Student: The target is the HicA toxin of a Thermococcus toxin-antitoxin system, possibly just one domain of it.

Target sequence: MPMKRDHLVSTLTSKGFQKVTNRDHDWFFFVDPHTGEVYTQIRTKLSRGKKYKTLSDDLLQKIRRQLKFENKKQFTDYIKCTYTHVDHYNSLKQRGLI

Starting nanobody, numbered sequentially along the chain: QVQLVESGGGLVQAGGSLRLSCAASGYTIDDYVHGWFRQAPGKEREGVAAMVNGGSLLLYADSVKGRFTISRDKGKNTVYLQMDSLKPEDTATYYCAAFPQDDTSGKYKHWGQGTQVTVSS

Computed backbone of the complex, before any changes:
Amino acid sequence: MPMKRDHLVSTLTSKGFQKVTNRDHDWFFFVDPHTGEVYTQIRTKLSRGKKYKTLSDDLLQKIRRQLKFENKKQFTDYIKCTYTHVDHYNSLKQRGLI
Amino acid sequence: QVQLVESGGGLVQAGGSLRLSCAASGYTIDDYVHGWFRQAPGKEREGVAAMVNGGSLLLYADSVKGRFTISRDKGKNTVYLQMDSLKPEDTATYYCAAFPQDDTSGKYKHWGQGTQVTVSS
């Protein structure tokens, strides 16, 4: 299902990603919940502008893969707050991605 | 061939400053993400600063915010880490690392040899 851009941005910034903005994009980088280290290799970007207010399912799956969520259910659980910032850290660490 | 060579490490008293350099060859630095990492003996390596999109995005670990500044000189194809207000806990081997901005692997691909920074009290 499509999702509002602002909902995803709010979720990411409240649950373990640092937003950094340039002229064309908002960038999101995963942050270590224990040390505050920023993992530049775990990242996504979102275009700004009126035409990008809603994110398609295809774009959401691209974002999920870039942020290294293992599957759609895990990403949905993250958005619904049943999969946490620390859970994602543990997953990434166990998988050797960080 | 991509190569990164760090320099500028040394011994400095607490409160002092050092500037680390990372000379890059084999690529144009604005096409890559650059990170500075550090590792103290017996500790895991940690990222301290990063530069994305040719410097339009700068990132710092909380422990160094306000004290460290990452920058670059395109003409010298060199990335810098200015370290101010140094503390004994900043003592570590510092590494620069890089990967292409379009790389999807999620890993830094290229690493320098490291330069030692020692901060005495």

What is the site like?

Tutor: It spans strands bearing the target's Trp27, Phe29, Arg43 and Lys45, nearby loops, and helical residues including Lys62 and Gln66. All structures and outcomes here are computed, and none is confirmed by experiment. Replaced residues belong to the binder, and the partners they touch belong to the target.

Student: The first step puts serine in place of Ala50, threonine in place of Val52 and serine in place of Asn53, all in CDR2. How does recognition change?

Tutor: The starting design has no reliable pose, so its contacts are unknown. Predicted recognition suffers. The variant has no settled pose either, leaving nothing to explain the drop.

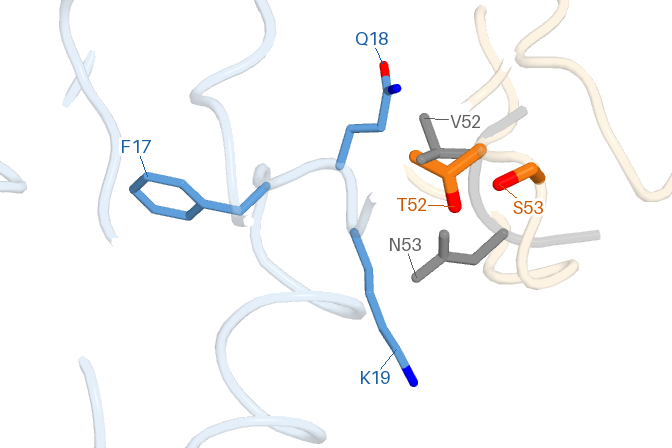
Threonine in place of Val52 and serine in place of Asn53, with old side chains gray, new ones orange and the target's Phe17, Gln18 and Lys19 blue. Throughout, dashed lines are the polar contacts of just the one model drawn; the text follows the consensus of the predictions, so the two can differ.

Student: Is aspartate in place of Thr104, in CDR3 of the starting design, an upgrade or a downgrade?

Tutor: A large predicted upgrade, and now the best design so far. A defined pose appears, with Asp104 forming a salt bridge to Arg43, resting against Gln66 and making a backbone hydrogen bond with Lys68. Its negative charge probably anchors the loop on this basic surface.

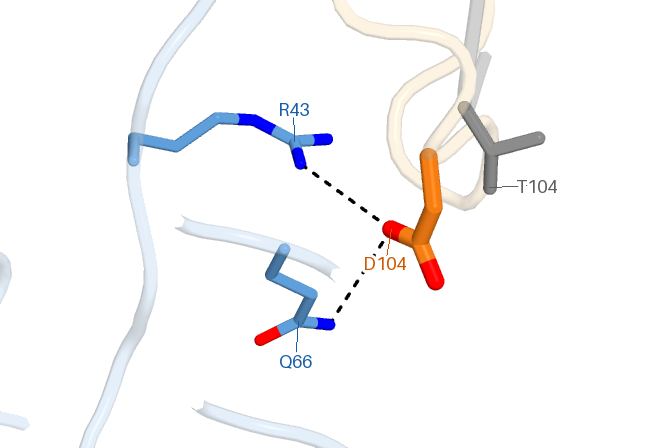
Aspartate in place of Thr104, with the target's Arg43 and Gln66.

Student: How would you classify arginine in place of Phe99, in CDR3?

Tutor: Phe99 lies against Gln41 and Arg43. The replacement is strongly detrimental to predicted affinity. The pose becomes uncertain, plausibly because the new positive charge repels Arg43.

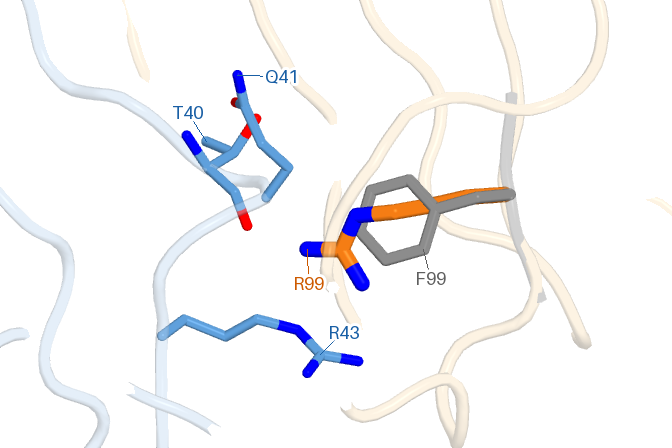
Arginine in place of Phe99, overlaid on the earlier pose with the target's Thr40, Gln41 and Arg43.

Student: Does aspartate in place of Asn53 damage the interface or benefit it?

Tutor: Asn53 rests on Trp27. Predicted binding benefits, so this joins Asp104 in the best design so far. Asp53 keeps that contact and adds a hydrogen bond to Asn22, probably because a carboxylate is a stronger acceptor than an amide.

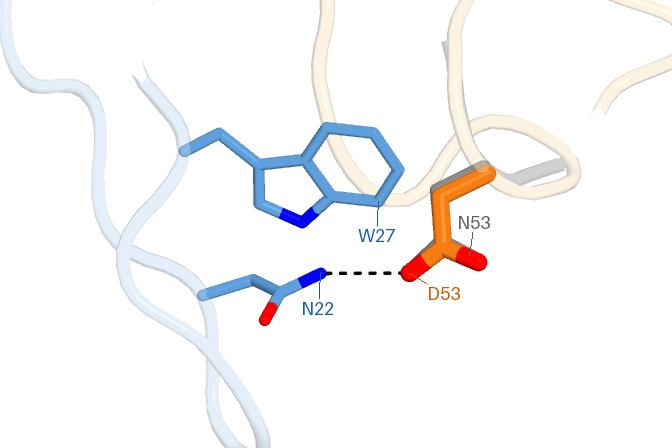
Aspartate in place of Asn53, with the target's Asn22 and Trp27.

Student: How do you rate valine in place of Asp53, tyrosine in place of Phe99 and glutamate in place of Asp104 together?

Tutor: Asp53 bonds to Asn22, Phe99 meets Gln41 and Arg43, and Asp104 holds Arg43, Gln66 and Lys68. The set is predicted to be very harmful. The pose shifts: Val53 nestles against Val20, Asn22, Trp27 and Phe29, but Tyr99 only grazes the target and Glu104 keeps just the Lys68 backbone bond. Lost polar contacts may outweigh the new packing, though no single replacement can be blamed.

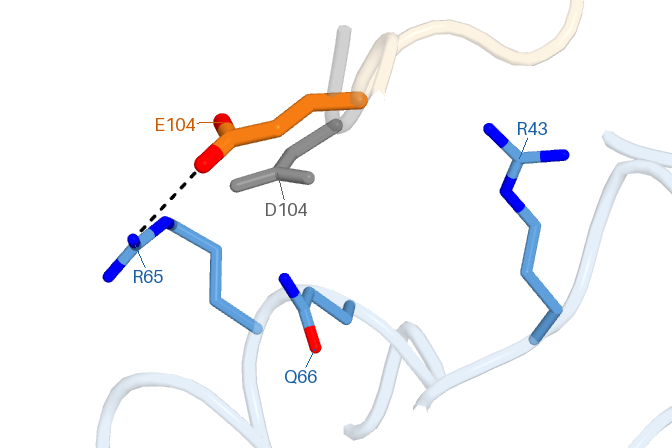
Glutamate in place of Asp104, with the target's Arg43, Arg65 and Gln66.

Student: What happens to recognition with tyrosine in place of Ala50, serine in place of Asp104 and asparagine in place of Tyr108?

Tutor: Ala50 touches Thr40, Asp104 pairs with Arg43, and Tyr108 in CDR3 bonds to Thr40 and leans on Gln41. Predicted recognition suffers badly. The binder docks differently, with Tyr50 against Gln18, Val20, Phe29 and Val38, while Ser104 and Asn108 find no lasting partners. Losing both CDR3 anchors may be the cause.

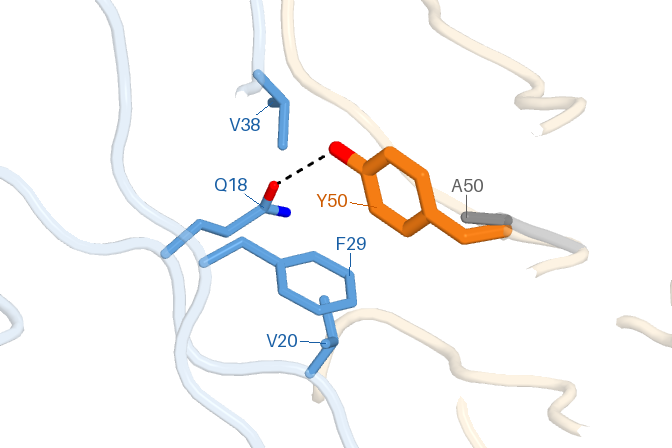
Tyrosine in place of Ala50, with the old binder overlaid on the new pose beside the target's Gln18, Val20, Phe29 and Val38.

Student: Is tryptophan in place of Val52 an upgrade or a downgrade?

Tutor: Val52 sits against Trp27 and Phe29. This is a large predicted downgrade. No dependable pose remains, suggesting too little room for so big a ring.

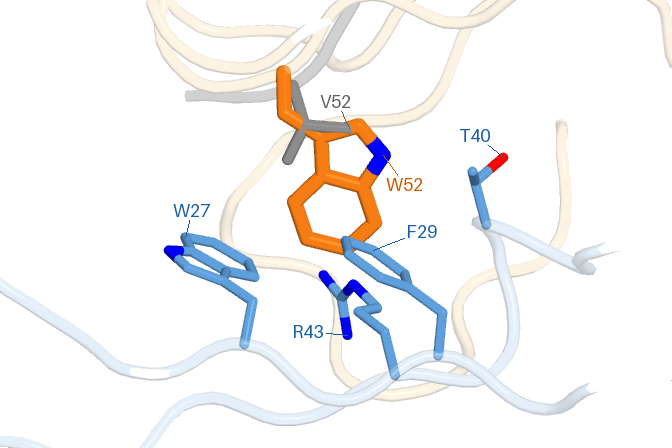
Tryptophan in place of Val52, overlaid on the earlier pose with the target's Trp27, Phe29, Thr40 and Arg43.

Student: How would you classify glycine in place of Lys107, in CDR3?

Tutor: Lys107 packs against Leu97. In this design, the replacement is predicted to be strongly detrimental. Gly107 only brushes Gln41, and the binder's Asp104 loses its hydrogen bond to Gln66. Packing seems to be given up with nothing gained in return.

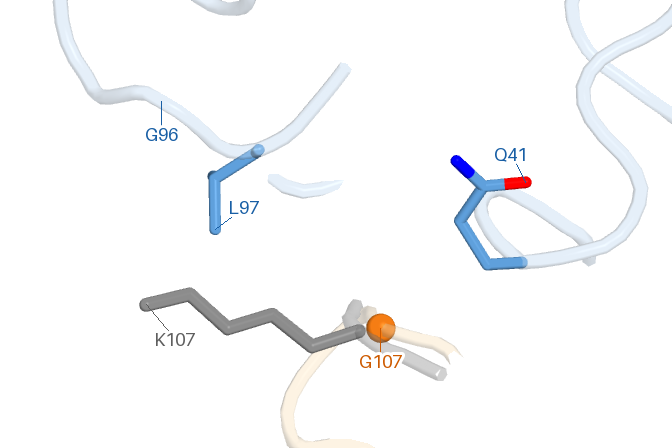
Glycine in place of Lys107, with the target's Gln41, Gly96 and Leu97.

Student: Does histidine in place of Phe99 help or damage the interface?

Tutor: Phe99 still rests on Gln41 and Arg43. Predicted binding suffers greatly. His99 makes no stable contact, the pose shifts, and the salt bridge from the binder's framework Glu44 to Lys93 disappears. Histidine may offer neither phenylalanine's packing nor a charge that attracts Arg43.

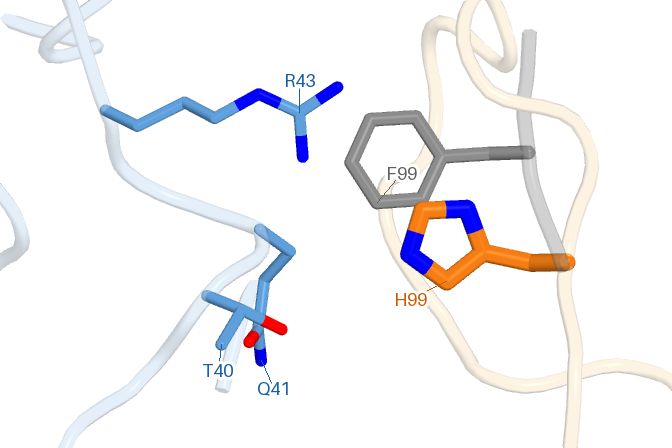
Histidine in place of Phe99, with the target's Thr40, Gln41 and Arg43.

Student: How do you rate tyrosine in place of Ala50 alone?

Tutor: Ala50 touches Thr40. The replacement is most likely harmful to predicted binding. Tyr50 keeps that contact and bonds to the Val38 backbone, but the binder's Leu59 leaves Thr40 and Asp104 loses its Gln66 bond. The added bulk probably disturbs the fit elsewhere.

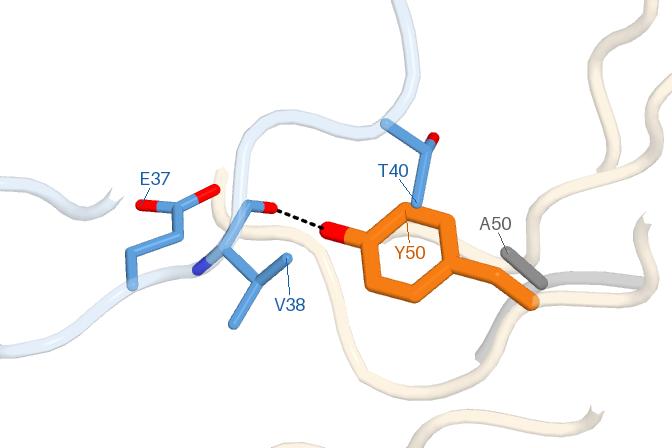
Tyrosine in place of Ala50, with the target's Glu37, Val38 and Thr40.

Student: How does recognition respond to aspartate in place of Phe99, glutamate in place of Gln101 and glycine in place of Lys107?

Tutor: Phe99 meets Gln41 and Arg43, Gln101 makes a backbone hydrogen bond with Arg43, and Lys107 touches Leu97. Predicted recognition improves, and all three enter the best design so far. In a shifted pose, Asp99 forms a salt bridge with Arg43, while Glu101 forms one with Lys45 and rests on Trp27. Gly107 makes backbone hydrogen bonds with Gln41 and Arg43. Glycine was costly alone, so its effect seems to depend on its acidic neighbours, but the credit belongs to the set.

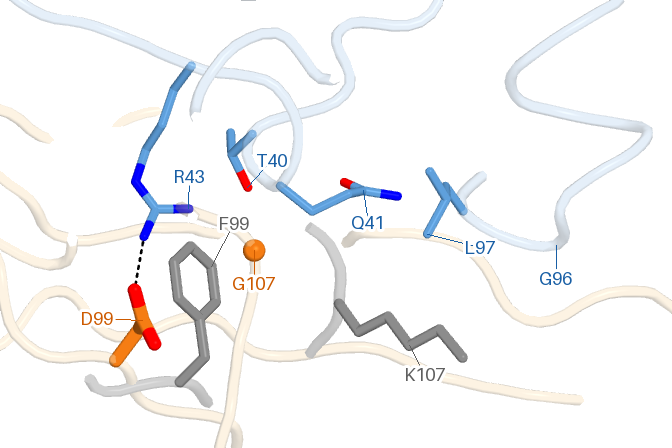
Glycine in place of Lys107 and aspartate in place of Phe99, with the target's Thr40, Gln41, Arg43, Gly96 and Leu97.

Student: Is lysine in place of Gly106, in CDR3, an upgrade or a downgrade?

Tutor: Gly106 skims Gln41, Arg43, Gln66 and Lys68. This is a large predicted downgrade. Lys106 reaches Leu97, but the binder's Asp104 loses its salt bridge to Lys62, and Asp103 its backbone bond with Gln66. A long, positive side chain probably unsettles the loop here.

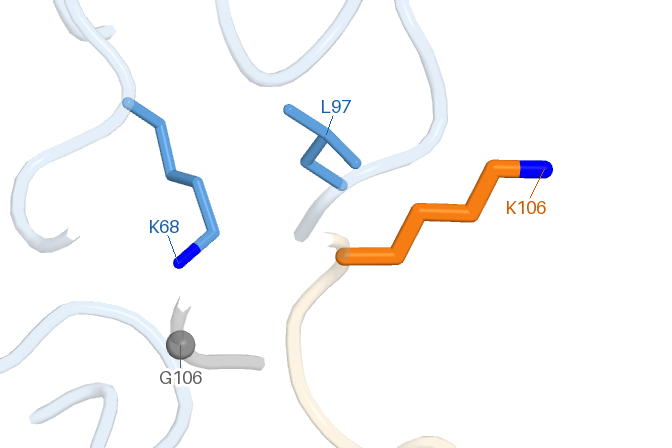
Lysine in place of Gly106, with the old binder overlaid on the new pose beside the target's Lys68 and Leu97.

Student: How would you classify valine in place of Leu57, in CDR2?

Tutor: Leu57 covers Val20, Asn22, Trp27 and Phe29. The predicted effect is neutral, so leucine stays. Val57 reaches only the first two, but the binder's Val52 picks up Phe29, which may help compensate.

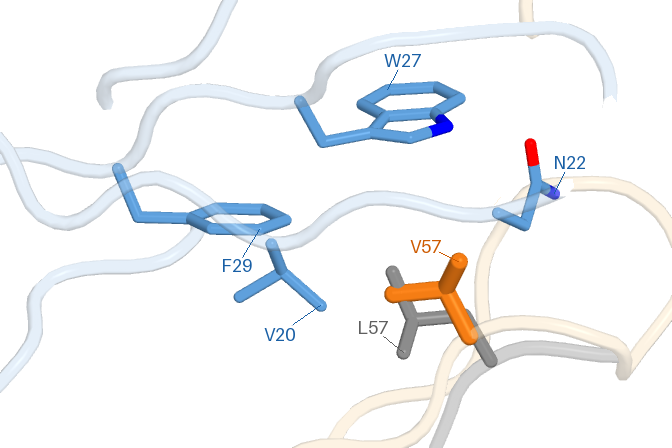
Valine in place of Leu57, with the target's Val20, Asn22, Trp27 and Phe29.

Student: Does threonine in place of Asp53 damage or benefit the interface?

Tutor: Asp53 now bonds to Asn22 and Trp27 and forms a salt bridge with Arg23. Predicted binding suffers greatly. Thr53 hardly reaches Asn22 or Trp27, suggesting that this network depends on the carboxylate.

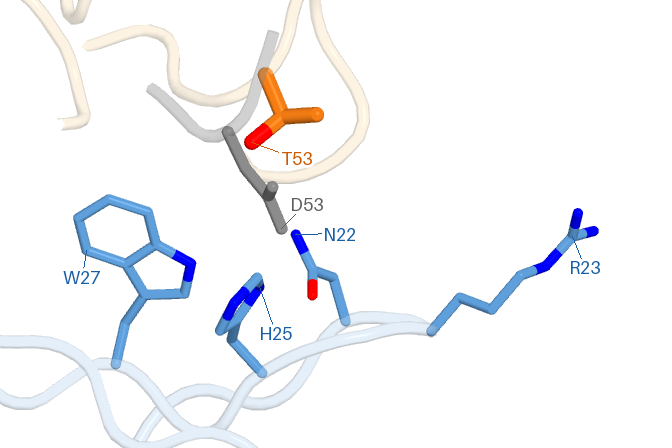
Threonine in place of Asp53, with the target's Asn22, Arg23, His25 and Trp27.

Student: How do you rate glutamate in place of Asp102, in CDR3?

Tutor: Asp102 only grazes Lys62. The replacement is predicted to be neutral, so aspartate stays. Glu102 forms salt bridges with Lys45 and Lys62, and the contacts don't explain why that brings no gain.

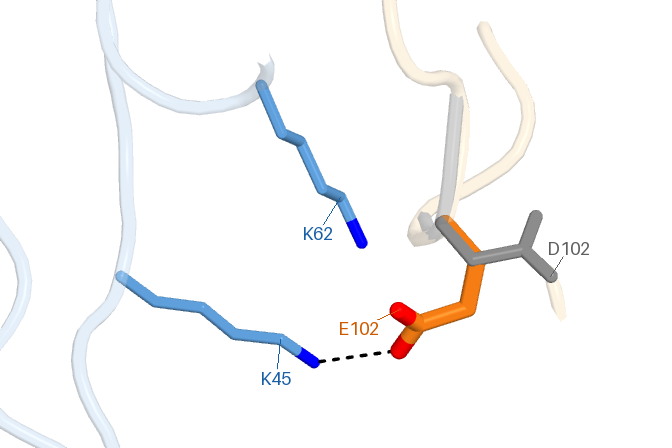
Glutamate in place of Asp102, with the target's Lys45 and Lys62.

Student: What about recognition with aspartate in place of Ala50, methionine in place of Ser56 and leucine in place of Asp103?

Tutor: Ala50 touches Thr40, Ser56 in CDR2 bonds to Asn22 and meets Arg23, and Asp103 makes a backbone bond with Gln66. Predicted recognition suffers badly. With no trustworthy pose, the three effects cannot be separated.

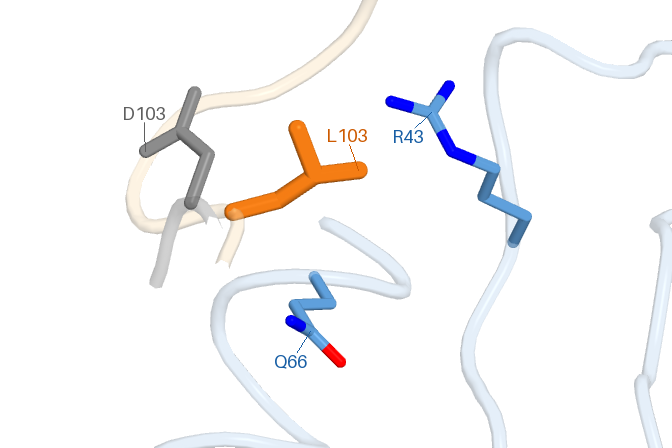
Leucine in place of Asp103, overlaid on the earlier pose with the target's Arg43 and Gln66.

Student: Which design is best overall?

Tutor: The one carrying Asp53, Asp99, Glu101, Asp104 and Gly107. It has a confidently modelled interface and is predicted to bind far better than the start.

Final sequence: QVQLVESGGGLVQAGGSLRLSCAASGYTIDDYVHGWFRQAPGKEREGVAAMVDGGSLLLYADSVKGRFTISRDKGKNTVYLQMDSLKPEDTATYYCAADPEDDDSGGYKHWGQGTQVTVSS

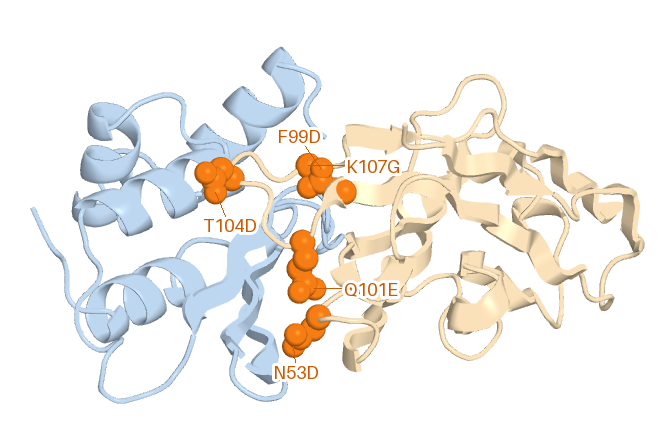
The final complex, with the target pale blue, the binder pale orange and side chains that differ from the start as orange spheres.

Student: So what does this target want from a binder?

Tutor: The predictions favor acidic side chains facing its basic ones: the binder's Asp53 at Arg23, Asp99 at Arg43, Glu101 at Lys45, and Asp104, now at Lys62 and Arg65. They favor modest hydrophobic residues at binder positions 52 and 57 against the patch around Trp27, and a small one at 50. Binder Tyr108 holds Thr40 and Gln41, while glycine at 107 is favored only alongside the acidic replacements at 99 and 101.

They argue against bulky rings at 50 or 52, positive charge at 99 or 106, and giving up the aspartates at 53 or 104. Extra contacts alone do not guarantee better predicted binding, especially when they displace existing ones.